The antibody Fv in this run covers a patch of bacterial acylphosphatase made mostly of the enzyme's C-terminal stretch, a polar run of loop and short strand. The light chain lies along that stretch, while the heavy chain reaches the end of a nearby helix and the loops beside it.

Target sequence: MARARFVVQGRVQGVGFRWFVLREARRLGLVGVARNLADGTVEVLAEGRDEAVAELARALSRGPSMAQVERVDKSDLPREVNLPNSFETD

Starting design: VH: DVQLVESGGGLVQPGGSRKLSCSASGFDVDDQGSHWVRQAPEKGLEWVAYINQQGDDPYYADTVKGRFTISRDDPKNTLFLQMTSLRSEDTAMYYCVRDGLEEPDEVVFFWGQGTTLTVSS VL: DIVMTQATSSVPVTPGESVSISCRSSKSDLTVLLFLTLYWFLQRPGQSPQLLIYRAKKLASGVPDRFSGSGSGTAFTLTISRLEAEDVGVYYCMQNLNRGLTFGAGTKLELK

Here is the predicted structure of the unmutated complex.
């Protein structure tokens, strides 16, 4: 099991990005959340199988058709961060 | 129609074993995570066990860890709780519960009607 | 571990009054996430729990609009306007996160 935090930079808010992430994460059997941050980025917290988290990272780099992804920063998600039992958007 | 039907309860001696079943209809058990929740007589709700959507990540309350095993038979659309080393404090109504998932405009969170386990000499 | 606290265990009620039930989470560092996974259930005598509210304030299908949920951060409230006799029972808040379900101890509404 892997736990990761992604911060996605670029033209990524208001373009269906969080919906795209939700659909990919549910297809991959991941739990977590996708949310817009005040600085214009999208934050994605995810937990699941190592290979599913790696595939999500690749999907985030592509994004939906209306998005322009410039950078995806990955970091470890601390154990004390509690995640939903499904994948949600905020 | 979504329905969850628990079975397999009854009277068991302390130290004994029992396997509870939960038959699902109207949805597939591998569409979402599933839980067992219990309620002792005149008490509140206590979460017991979880199994994820994929069926490969079980998780347990500390009070049952090492004694209970949650499992699933996807072809039979059935959830199980295998219980061993039963104690009097395991006496409760046992519910199976489908984990909630937000659809675009509603959430579905279903409970069965429960099956009663009594652990007594 | 998250603890859900319902400080009031029992509330005597009269049909027609407005009643509020409180629930507090022990975790504050996940304030935005907590409302996403906060649920309210009613368990009437002899019945399985019934979902009333999800995402802290969204009304479940088939639930009368006299029920409402509010709150943010770690503090949440279920409100019943113009309470009816059928609304008696035990109300539970619950967090659906961290691979488990964390219930409050319950608040019982009883007719005076």
């Amino acid at each position: 099991m892997a736990r990761a935090r992604f911060v996605v930079q670029g033209r990524v808010q208001g373009v269906g990005f969080r919906w795209f992430v939700l659909r990919e994460a549910r297809r991959l059997g991941l739990v977590g959340v996708a949310r817009n941050l005040a600085d214009g980025t999208v934050e994605v917290l995810a937990e699941g199988r190592d290979e599913a988290v790696a595939e999500l990272a690749r999907a985030l780099s592509r994004g939906p058709s209306m998005a322009q992804v410039e950078r995806v920063d990955k970091s470890d998600l601390p154990r004390e961060v509690n995640l939903p039992n499904s994948f949600e958007t905020d | 129609d979504v329905q969850l039907v628990e079975s397999g309860g009854g009277l068991v001696q302390p130290g004994g074993s029992r396997k509870l079943s939960c038959s699902a209809s109207g949805f597939d058990v591998d569409d979402q995570g599933s839980h067992w929740v219990r309620q002792a007589p005149e008490k509140g709700l206590e979460w017991v066990a979880y199994i994820n959507q994929q069926g490969d990540d079980p998780y347990y309350a500390d009070t049952v860890k090492g004694r209970f095993t949650i499992s699933r038979d996807d072809p039979k659309n059935t959830l199980f709780l295998q219980m061993t080393s039963l104690r009097s404090e395991d006496t409760a109504m046992y519910y199976c519960v489908r984990d909630g998932l937000e659809e675009p405009d509603e959430v579905v969170f279903f409970w069965g009607q429960g099956t009663t386990l009594t652990v007594s000499s | 571990d998250i603890v859900m606290t319902q400080a009031t265990s029992s509330v005597p009620v009269t049909p027609g009054e407005s009643v509020s039930i409180s629930c507090r989470s022990s975790k504050s560092d996940l304030t935005v996430l907590l409302f996403l996974t906060l649920y309210w259930f009613l368990q009437r005598p002899g019945q399985s729990p019934q979902l009333l509210i999800y995402r802290a304030k969204k009304l479940a299908s088939g639930v009368p609009d006299r029920f409402s949920g509010s709150g943010s951060g770690t503090a949440f409230t279920l409100t019943i306007s113009r309470l009816e006799a059928e609304d008696v029972g035990v109300y539970y808040c619950m967090q659906n996160l961290n691979r488990g379900l964390t219930f409050g101890a319950g608040t019982k509404l009883e007719l005076k």

Numbering is sequential along each chain. All structures and binding outcomes here come from computation, with nothing measured.

At the start, light-chain CDR-L3 hydrogen-bonds to the target's Asn82, Leu83 and Asn85. Salt bridges join light-chain Arg55 to target Glu88 and heavy-chain Asp56 to target Arg49. Each mutant is built on, and compared with, the best design so far, called the baseline.

## Mutant 1: Alanine, methionine, serine

Heavy-chain D99A with light-chain L36M and N98S makes predicted binding far weaker. In the baseline, light-chain Asn98 bonds to target Asn82, Leu83 and Asn85, light-chain Leu36 rests against target Asp90, and heavy-chain Asp99 grazes target Asn85. The mutant cannot be placed reliably, so its contacts are unknown.

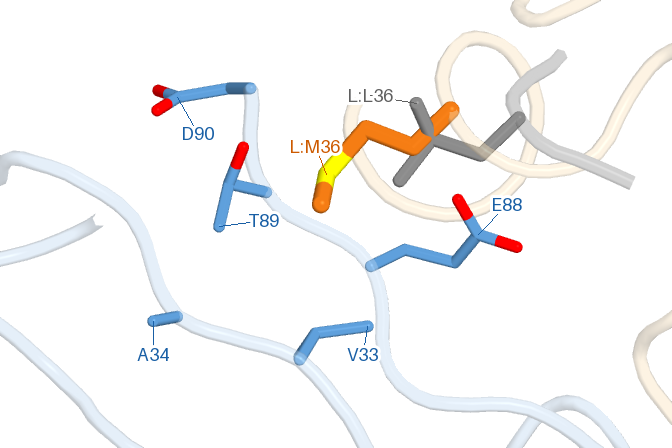
Light-chain L36M near target Val33, Glu88 and Asp90, with the old side chain gray, the new one orange and target residues blue. Each close-up shows one of several predicted models, with close polar atoms joined by dashes; the description keeps to bonds found in a majority of the models.

## Mutant 2: Near the C-terminal loop

With heavy-chain Y50L and light-chain D29P and L97Y, the design is much less likely to bind, by the model. Light-chain Leu97 originally sits against target Asn82, while the other two positions only skim the surface. Tyrosine could crowd that site and proline could restrict CDR-L1, but no dependable complex emerges to check either idea.

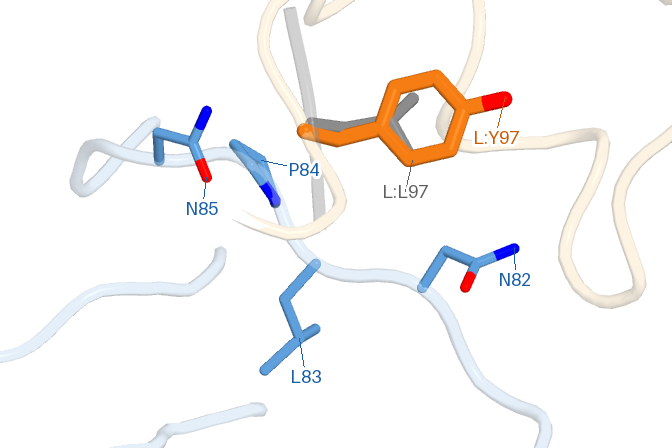
Light-chain L97Y beside target Asn82 through Asn85.

## Mutant 3: Polar light-chain additions

Light-chain L30K, F35Y and G100T have a positive predicted effect, and all three enter the baseline. The hydroxyl of light-chain Tyr35 turns a marginal contact with target Asp90 into a hydrogen bond, a natural pairing for an acidic residue. Light-chain Leu33 also settles against that aspartate.

Light-chain Lys30 gives up leucine's contacts with target Val81 and Asn82, and light-chain Thr100 keeps the backbone bond to target Asn85. The tyrosine is a plausible contributor, though it is not tested alone.

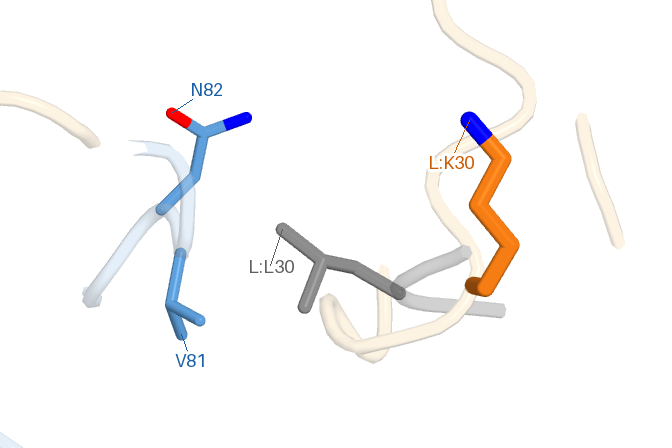
Light-chain L30K with target Val81 and Asn82.

## Mutant 4: Glycine in CDR-H2

Heavy-chain D56G is predicted to bind more weakly. Glycine removes the carboxylate that pairs with target Arg49, and the model no longer settles on a binding arrangement. The salt bridge probably helps anchor the heavy chain, although added loop flexibility could also matter.

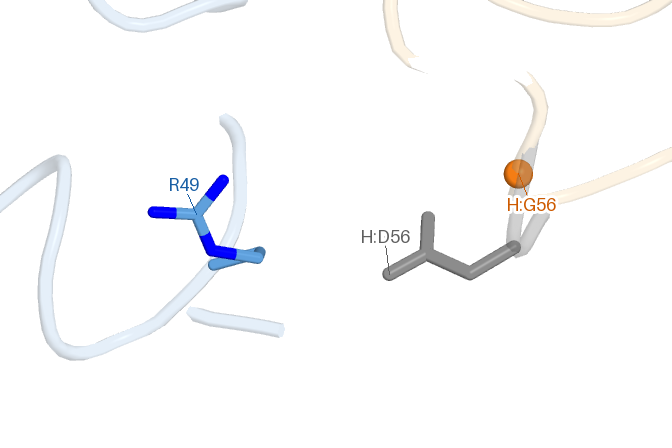
Heavy-chain D56G with target Arg49.

## Mutant 5: Glycine, threonine, lysine

Heavy-chain D99G with light-chain V32T and R55K gives stronger predicted binding and becomes the baseline. Light-chain Lys55 hydrogen-bonds to the backbone of target Thr89, in place of arginine's salt bridge to target Glu88. Light-chain Thr32 brushes target Arg35, whereas valine lay against target Asn82, and heavy-chain Gly99 makes no lasting contact.

Nearby, light-chain Tyr35 gains packing against target Asp90 as light-chain Leu33 loses it, and light-chain Leu36 reaches target Val33. CDR-L1 may be seated better, but no single mutation can take the credit.

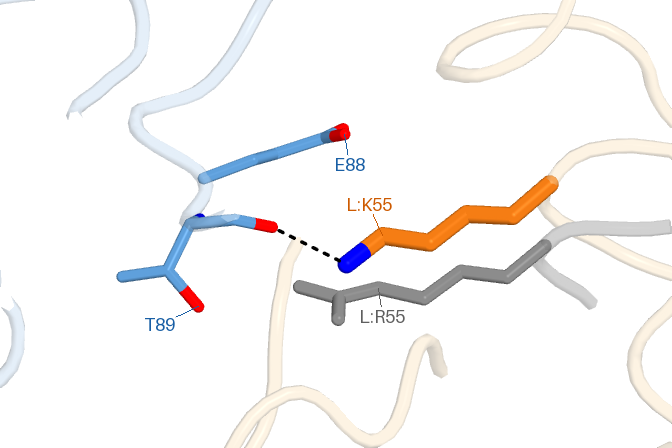
Light-chain R55K beside target Glu88 and Thr89.

## Mutant 6: CDR-H2 and CDR-L3

The predicted effect of heavy-chain Y50L and Q53N with light-chain T100Q is strongly negative. Heavy-chain Asn53 still bonds to the backbone of target Arg26 but loses touch with target Gly29, and heavy-chain Gln54 loses hydrogen bonds to target Leu28 and Arg49. Heavy-chain Leu50 has no stable contact, while light-chain Gln100 preserves its backbone bond. The pattern suggests a displaced CDR-H2.

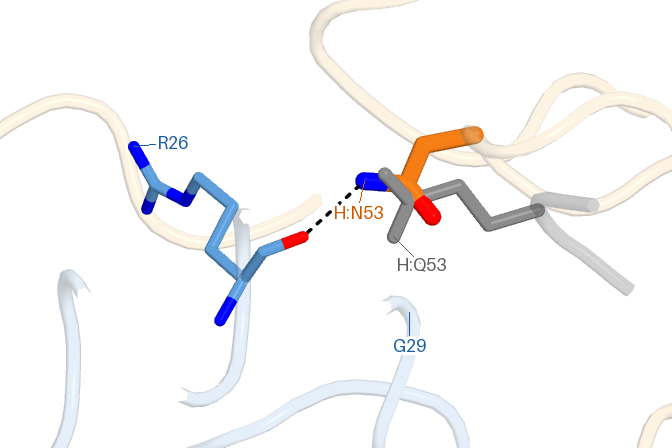
Heavy-chain Q53N with target Arg26 and Gly29.

## Mutant 7: Histidine, tyrosine, arginine

Combining heavy-chain Y50H with light-chain L36Y and N96R weakens predicted binding sharply. In the baseline, light-chain Asn96 holds target Asn85 through both backbone and side chain, and light-chain Leu36 touches target Val33 and Asp90. Larger residues may not fit, but the mutant's placement is too uncertain to tell.

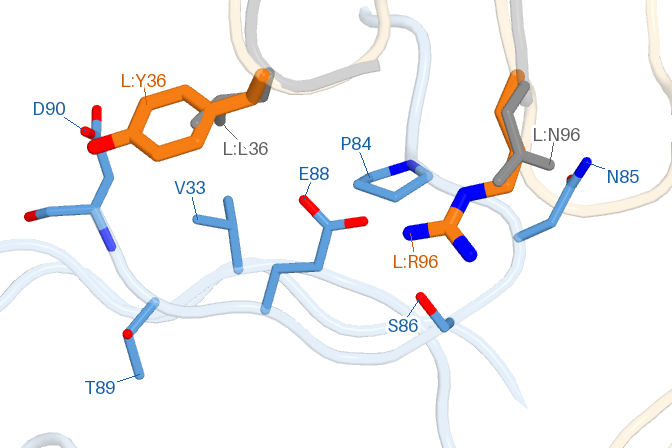
Light-chain N96R and L36Y, overlaid on the earlier design's pose, near target Val33, Asn85 and Asp90.

## Mutant 8: A ring in CDR-L1

Light-chain T31Y leaves the design less likely to bind, by the model. Threonine has no consistent partner here, whereas tyrosine lies against target Glu80 and Val81. Neighboring light-chain residues also gain contacts with target Asn82 and Arg35. These additions do not explain the result: touching more of the target need not improve a design.

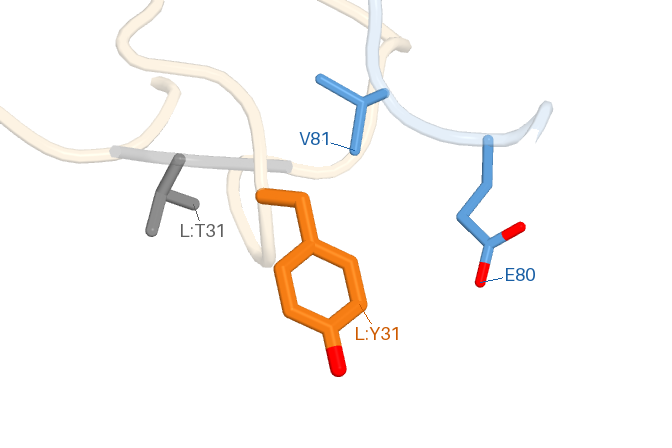
Light-chain T31Y near target Glu80 and Val81, with the old binder overlaid on the new pose.

## Mutant 9: Lysine, glycine, phenylalanine

For heavy-chain Y50K with light-chain S28G and L97F, predicted binding is much weaker, and no trustworthy complex results. Like mutant 2, this replaces heavy-chain Tyr50 near target Asn85 and puts a ring where light-chain Leu97 meets target Asn82. Either shared change could be responsible.

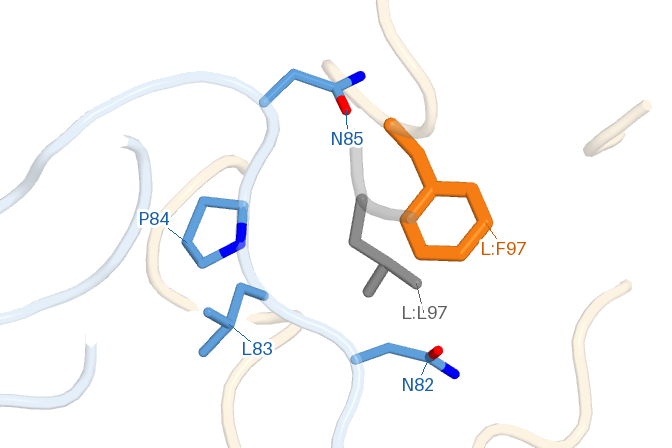
Light-chain L97F beside target Asn82 through Asn85.

## Mutant 10: Two charges and a serine

Light-chain Y35R, L36K and N98S have a negative predicted effect. Positive charges might seem suited to target Asp90, yet neither forms a salt bridge. Light-chain Arg35 loses tyrosine's hydrogen bond and packing there, and light-chain Lys36 keeps touching the aspartate but leaves target Val33. Because light-chain Ser98 retains asparagine's hydrogen bonds, CDR-L1 is the likelier cause.

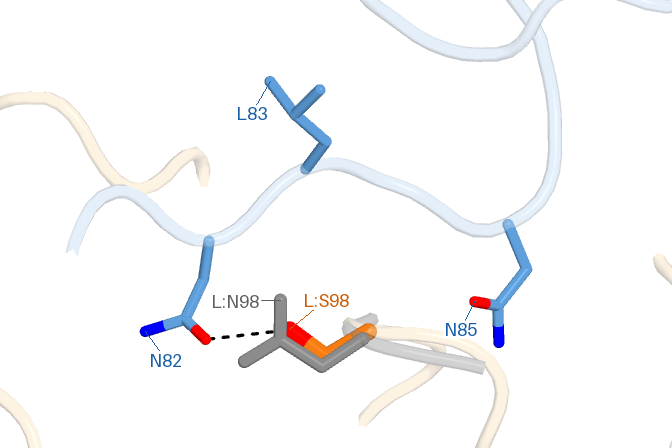
Light-chain N98S with target Asn82, Leu83 and Asn85.

## Mutant 11: Two isoleucines and a glutamine

Carrying light-chain L36I, T37I and N98Q, the design is predicted to bind far more weakly. Both isoleucines preserve the existing packing. Light-chain Gln98, however, loses the hydrogen bonds to target Asn82, Leu83 and Asn85. One extra methylene may be enough to push these closely paired loops apart.

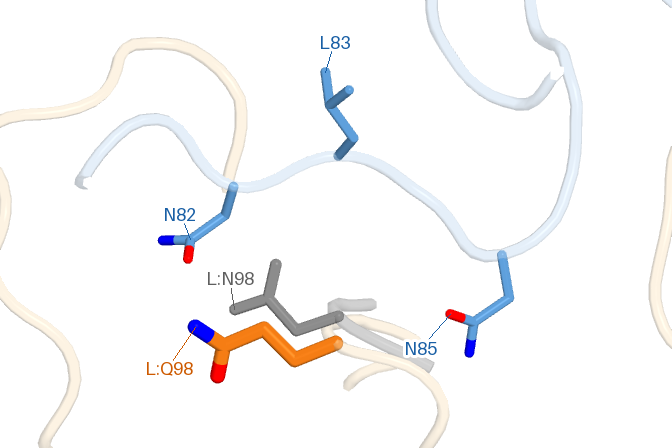
Light-chain N98Q with target Asn82, Leu83 and Asn85.

## Mutant 12: The end of CDR-L1

Light-chain Y39L is predicted to bind more tightly and joins the baseline. The tyrosine only brushes target Glu88, and leucine has no regular contact at all. The gains appear elsewhere: light-chain Asp29 now rests against target Glu80 and Val81, and light-chain Thr31 also reaches that valine. The smaller side chain seems to act indirectly, perhaps by letting the loop resettle.

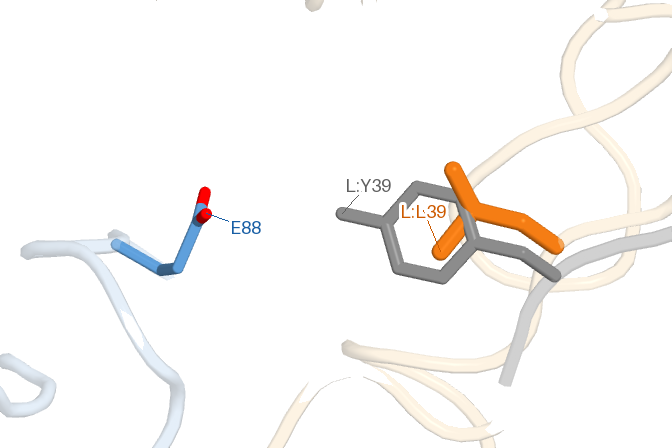
Light-chain Y39L near target Glu88.

## Mutant 13: Across three loops

Heavy-chain Q32H and Q54D with light-chain T31Y weaken predicted binding. Heavy-chain Asp54 loses glutamine's bond to the backbone of target Leu28, and heavy-chain His32 makes no stable contact. Light-chain Tyr31 extends to target Arg5 and Pro78, but its neighbors lose contacts with target Glu80 and Asn82. Both chains may contribute to the decline.

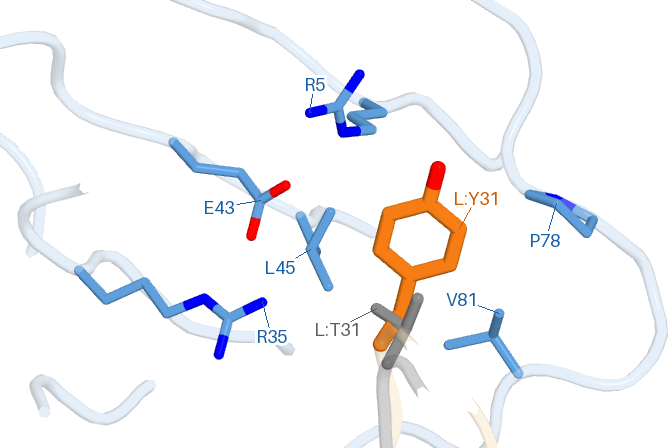
Light-chain T31Y among target residues including Arg5, Pro78 and Val81.

## Mutant 14: Two tyrosines and an aspartate

With heavy-chain N52Y and Q54D plus light-chain L39Y, the model finds binding far less likely. Heavy-chain Tyr52 gains packing against target Met1, and heavy-chain Asp54 trades the bond to target Leu28 for a salt bridge with target Arg49. Meanwhile, light-chain Asp29 loses its packing against target Glu80 and Val81, consistent with undoing mutant 12.

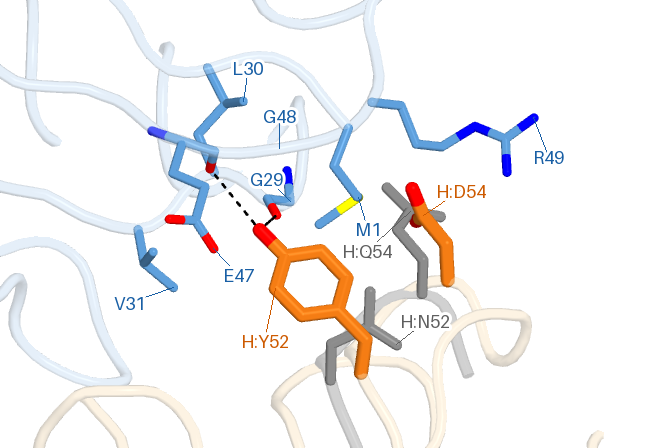
Heavy-chain Q54D and N52Y near target Met1, Gly29 and Arg49.

## Mutant 15: Three nonpolar side chains

Heavy-chain D56P with light-chain D29W and T100I has a large negative predicted effect. The proline touches target Met1 but cannot pair with target Arg49, and CDR-H2 loses its bonds to the backbones of target Arg26 and Leu28. Light-chain Trp29 keeps target Glu80 but releases target Val81, while light-chain Ile100 retains its backbone bond. New hydrogen bonds elsewhere apparently do not compensate.

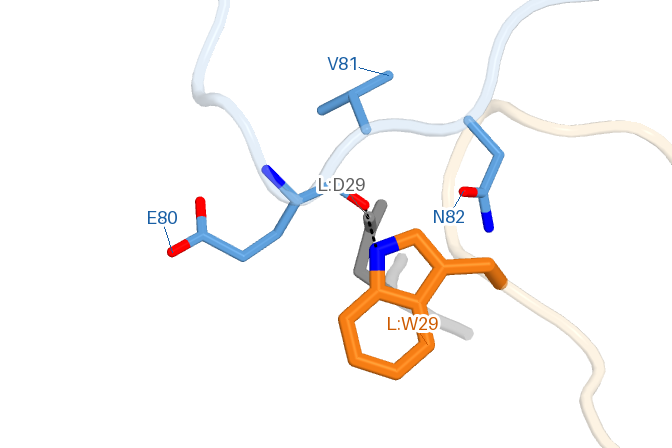
Light-chain D29W beside target Glu80, Val81 and Asn82.

## Mutant 16: Glutamate, alanine, lysine

After heavy-chain D56E and light-chain T32A and R99K, predicted binding is weaker. Heavy-chain Glu56 maintains the salt bridge to target Arg49, and light-chain Lys99 adds one to target Glu47. However, light-chain Ala32 lacks the hydroxyl that bonds to the backbone of target Asn82, and light-chain Ser28 and Asp29 also lose contacts. The CDR-L1 losses may outweigh the added charge pair.

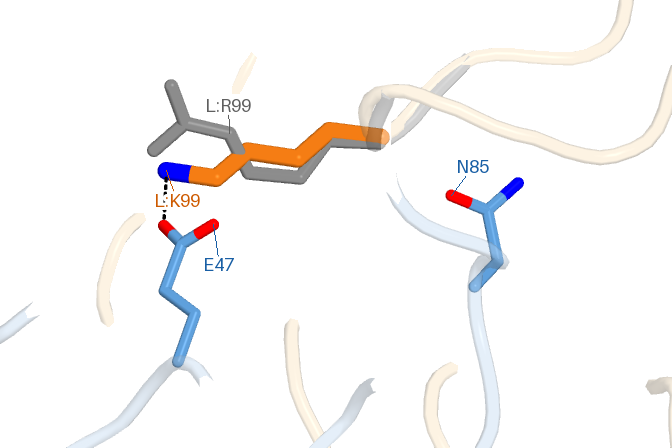
Light-chain R99K with target Glu47 and Asn85.

## Mutant 17: Moving a negative charge

Heavy-chain Y50L, Q54D and D56S produce much weaker predicted binding. Heavy-chain Asp54 takes over the salt bridge to target Arg49 but drops the bond to target Leu28. The new leucine and serine find no steady partners, and heavy-chain Asp57 leaves target Met1. A charge pair alone appears insufficient to preserve this loop's fit.

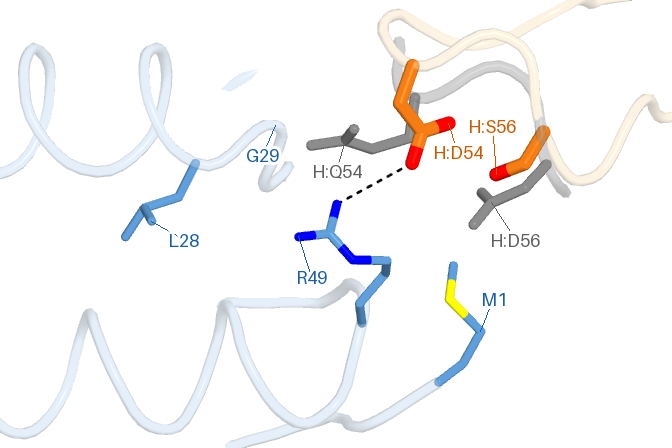
Heavy-chain Q54D and D56S with target Met1, Leu28, Gly29 and Arg49.

## Mutant 18: Two glycines and a tyrosine

Light-chain S28G, L33Y and R99G make binding far less likely, by the model. In the baseline, these positions contact the target's Asn82, Arg35 and Asn85, respectively. The glycines could loosen both loops and the tyrosine could crowd the surface, but without a reliable complex this remains conjecture.

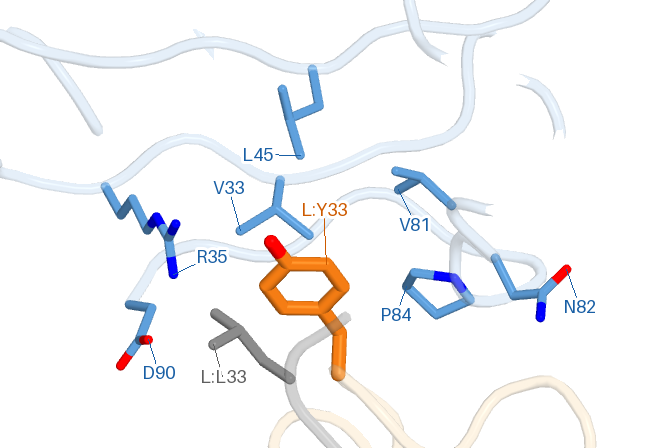
Light-chain L33Y near target Val33, Arg35 and Leu45.

## What this target wants

The best design overall is mutant 12: VH: DVQLVESGGGLVQPGGSRKLSCSASGFDVDDQGSHWVRQAPEKGLEWVAYINQQGDDPYYADTVKGRFTISRDDPKNTLFLQMTSLRSEDTAMYYCVRGGLEEPDEVVFFWGQGTTLTVSS VL: DIVMTQATSSVPVTPGESVSISCRSSKSDKTTLLYLTLLWFLQRPGQSPQLLIYKAKKLASGVPDRFSGSGSGTAFTLTISRLEAEDVGVYYCMQNLNRTLTFGAGTKLELK

It carries heavy-chain D99G and light-chain L30K, V32T, F35Y, Y39L, R55K and G100T. Its predicted binding is far stronger than the starting design's, and the modelled interface is moderately confident.

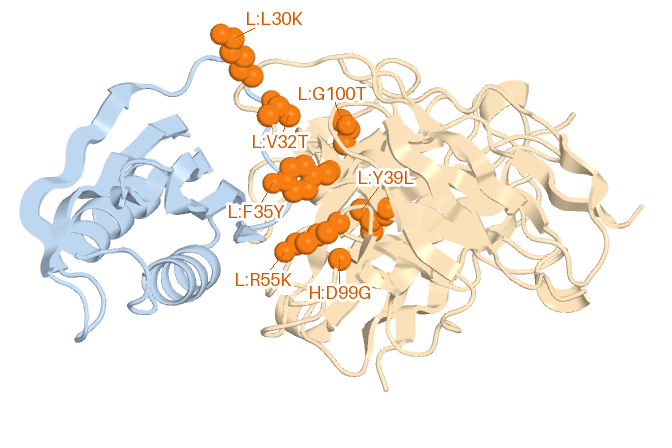
The final complex, with the target pale blue, the binder pale orange and side chains that differ from the start as orange spheres.

The predictions favor compact polar side chains along the target's Glu80 to Asn85 loop. Light-chain Asn96 and Asn98 hydrogen-bond there, joined by light-chain Ser28, Asp29 and Thr32, while light-chain positions 99 and 100 contribute through their backbones. At the target's tail, the favored design sets light-chain Tyr35 and Leu36 against target Asp90 and a positive charge, light-chain Lys55, by target Glu88. Leucine in place of tyrosine at light-chain position 39 is the only improvement isolated to one mutation.

On the heavy chain, the predictions favor an acid at position 56 for target Arg49, and glutamines at 53 and 54 to reach the target's backbone.

They disfavor glycine at heavy-chain 56 and tyrosine at light-chain 31, each tested alone. Combined mutations also argue, less directly, against replacing heavy-chain Tyr50, lengthening light-chain Asn98 or putting a ring at light-chain 97. Overall, the model prefers an intact hydrogen-bond network and well-seated loops to extra bulk or charge pairs gained at their expense.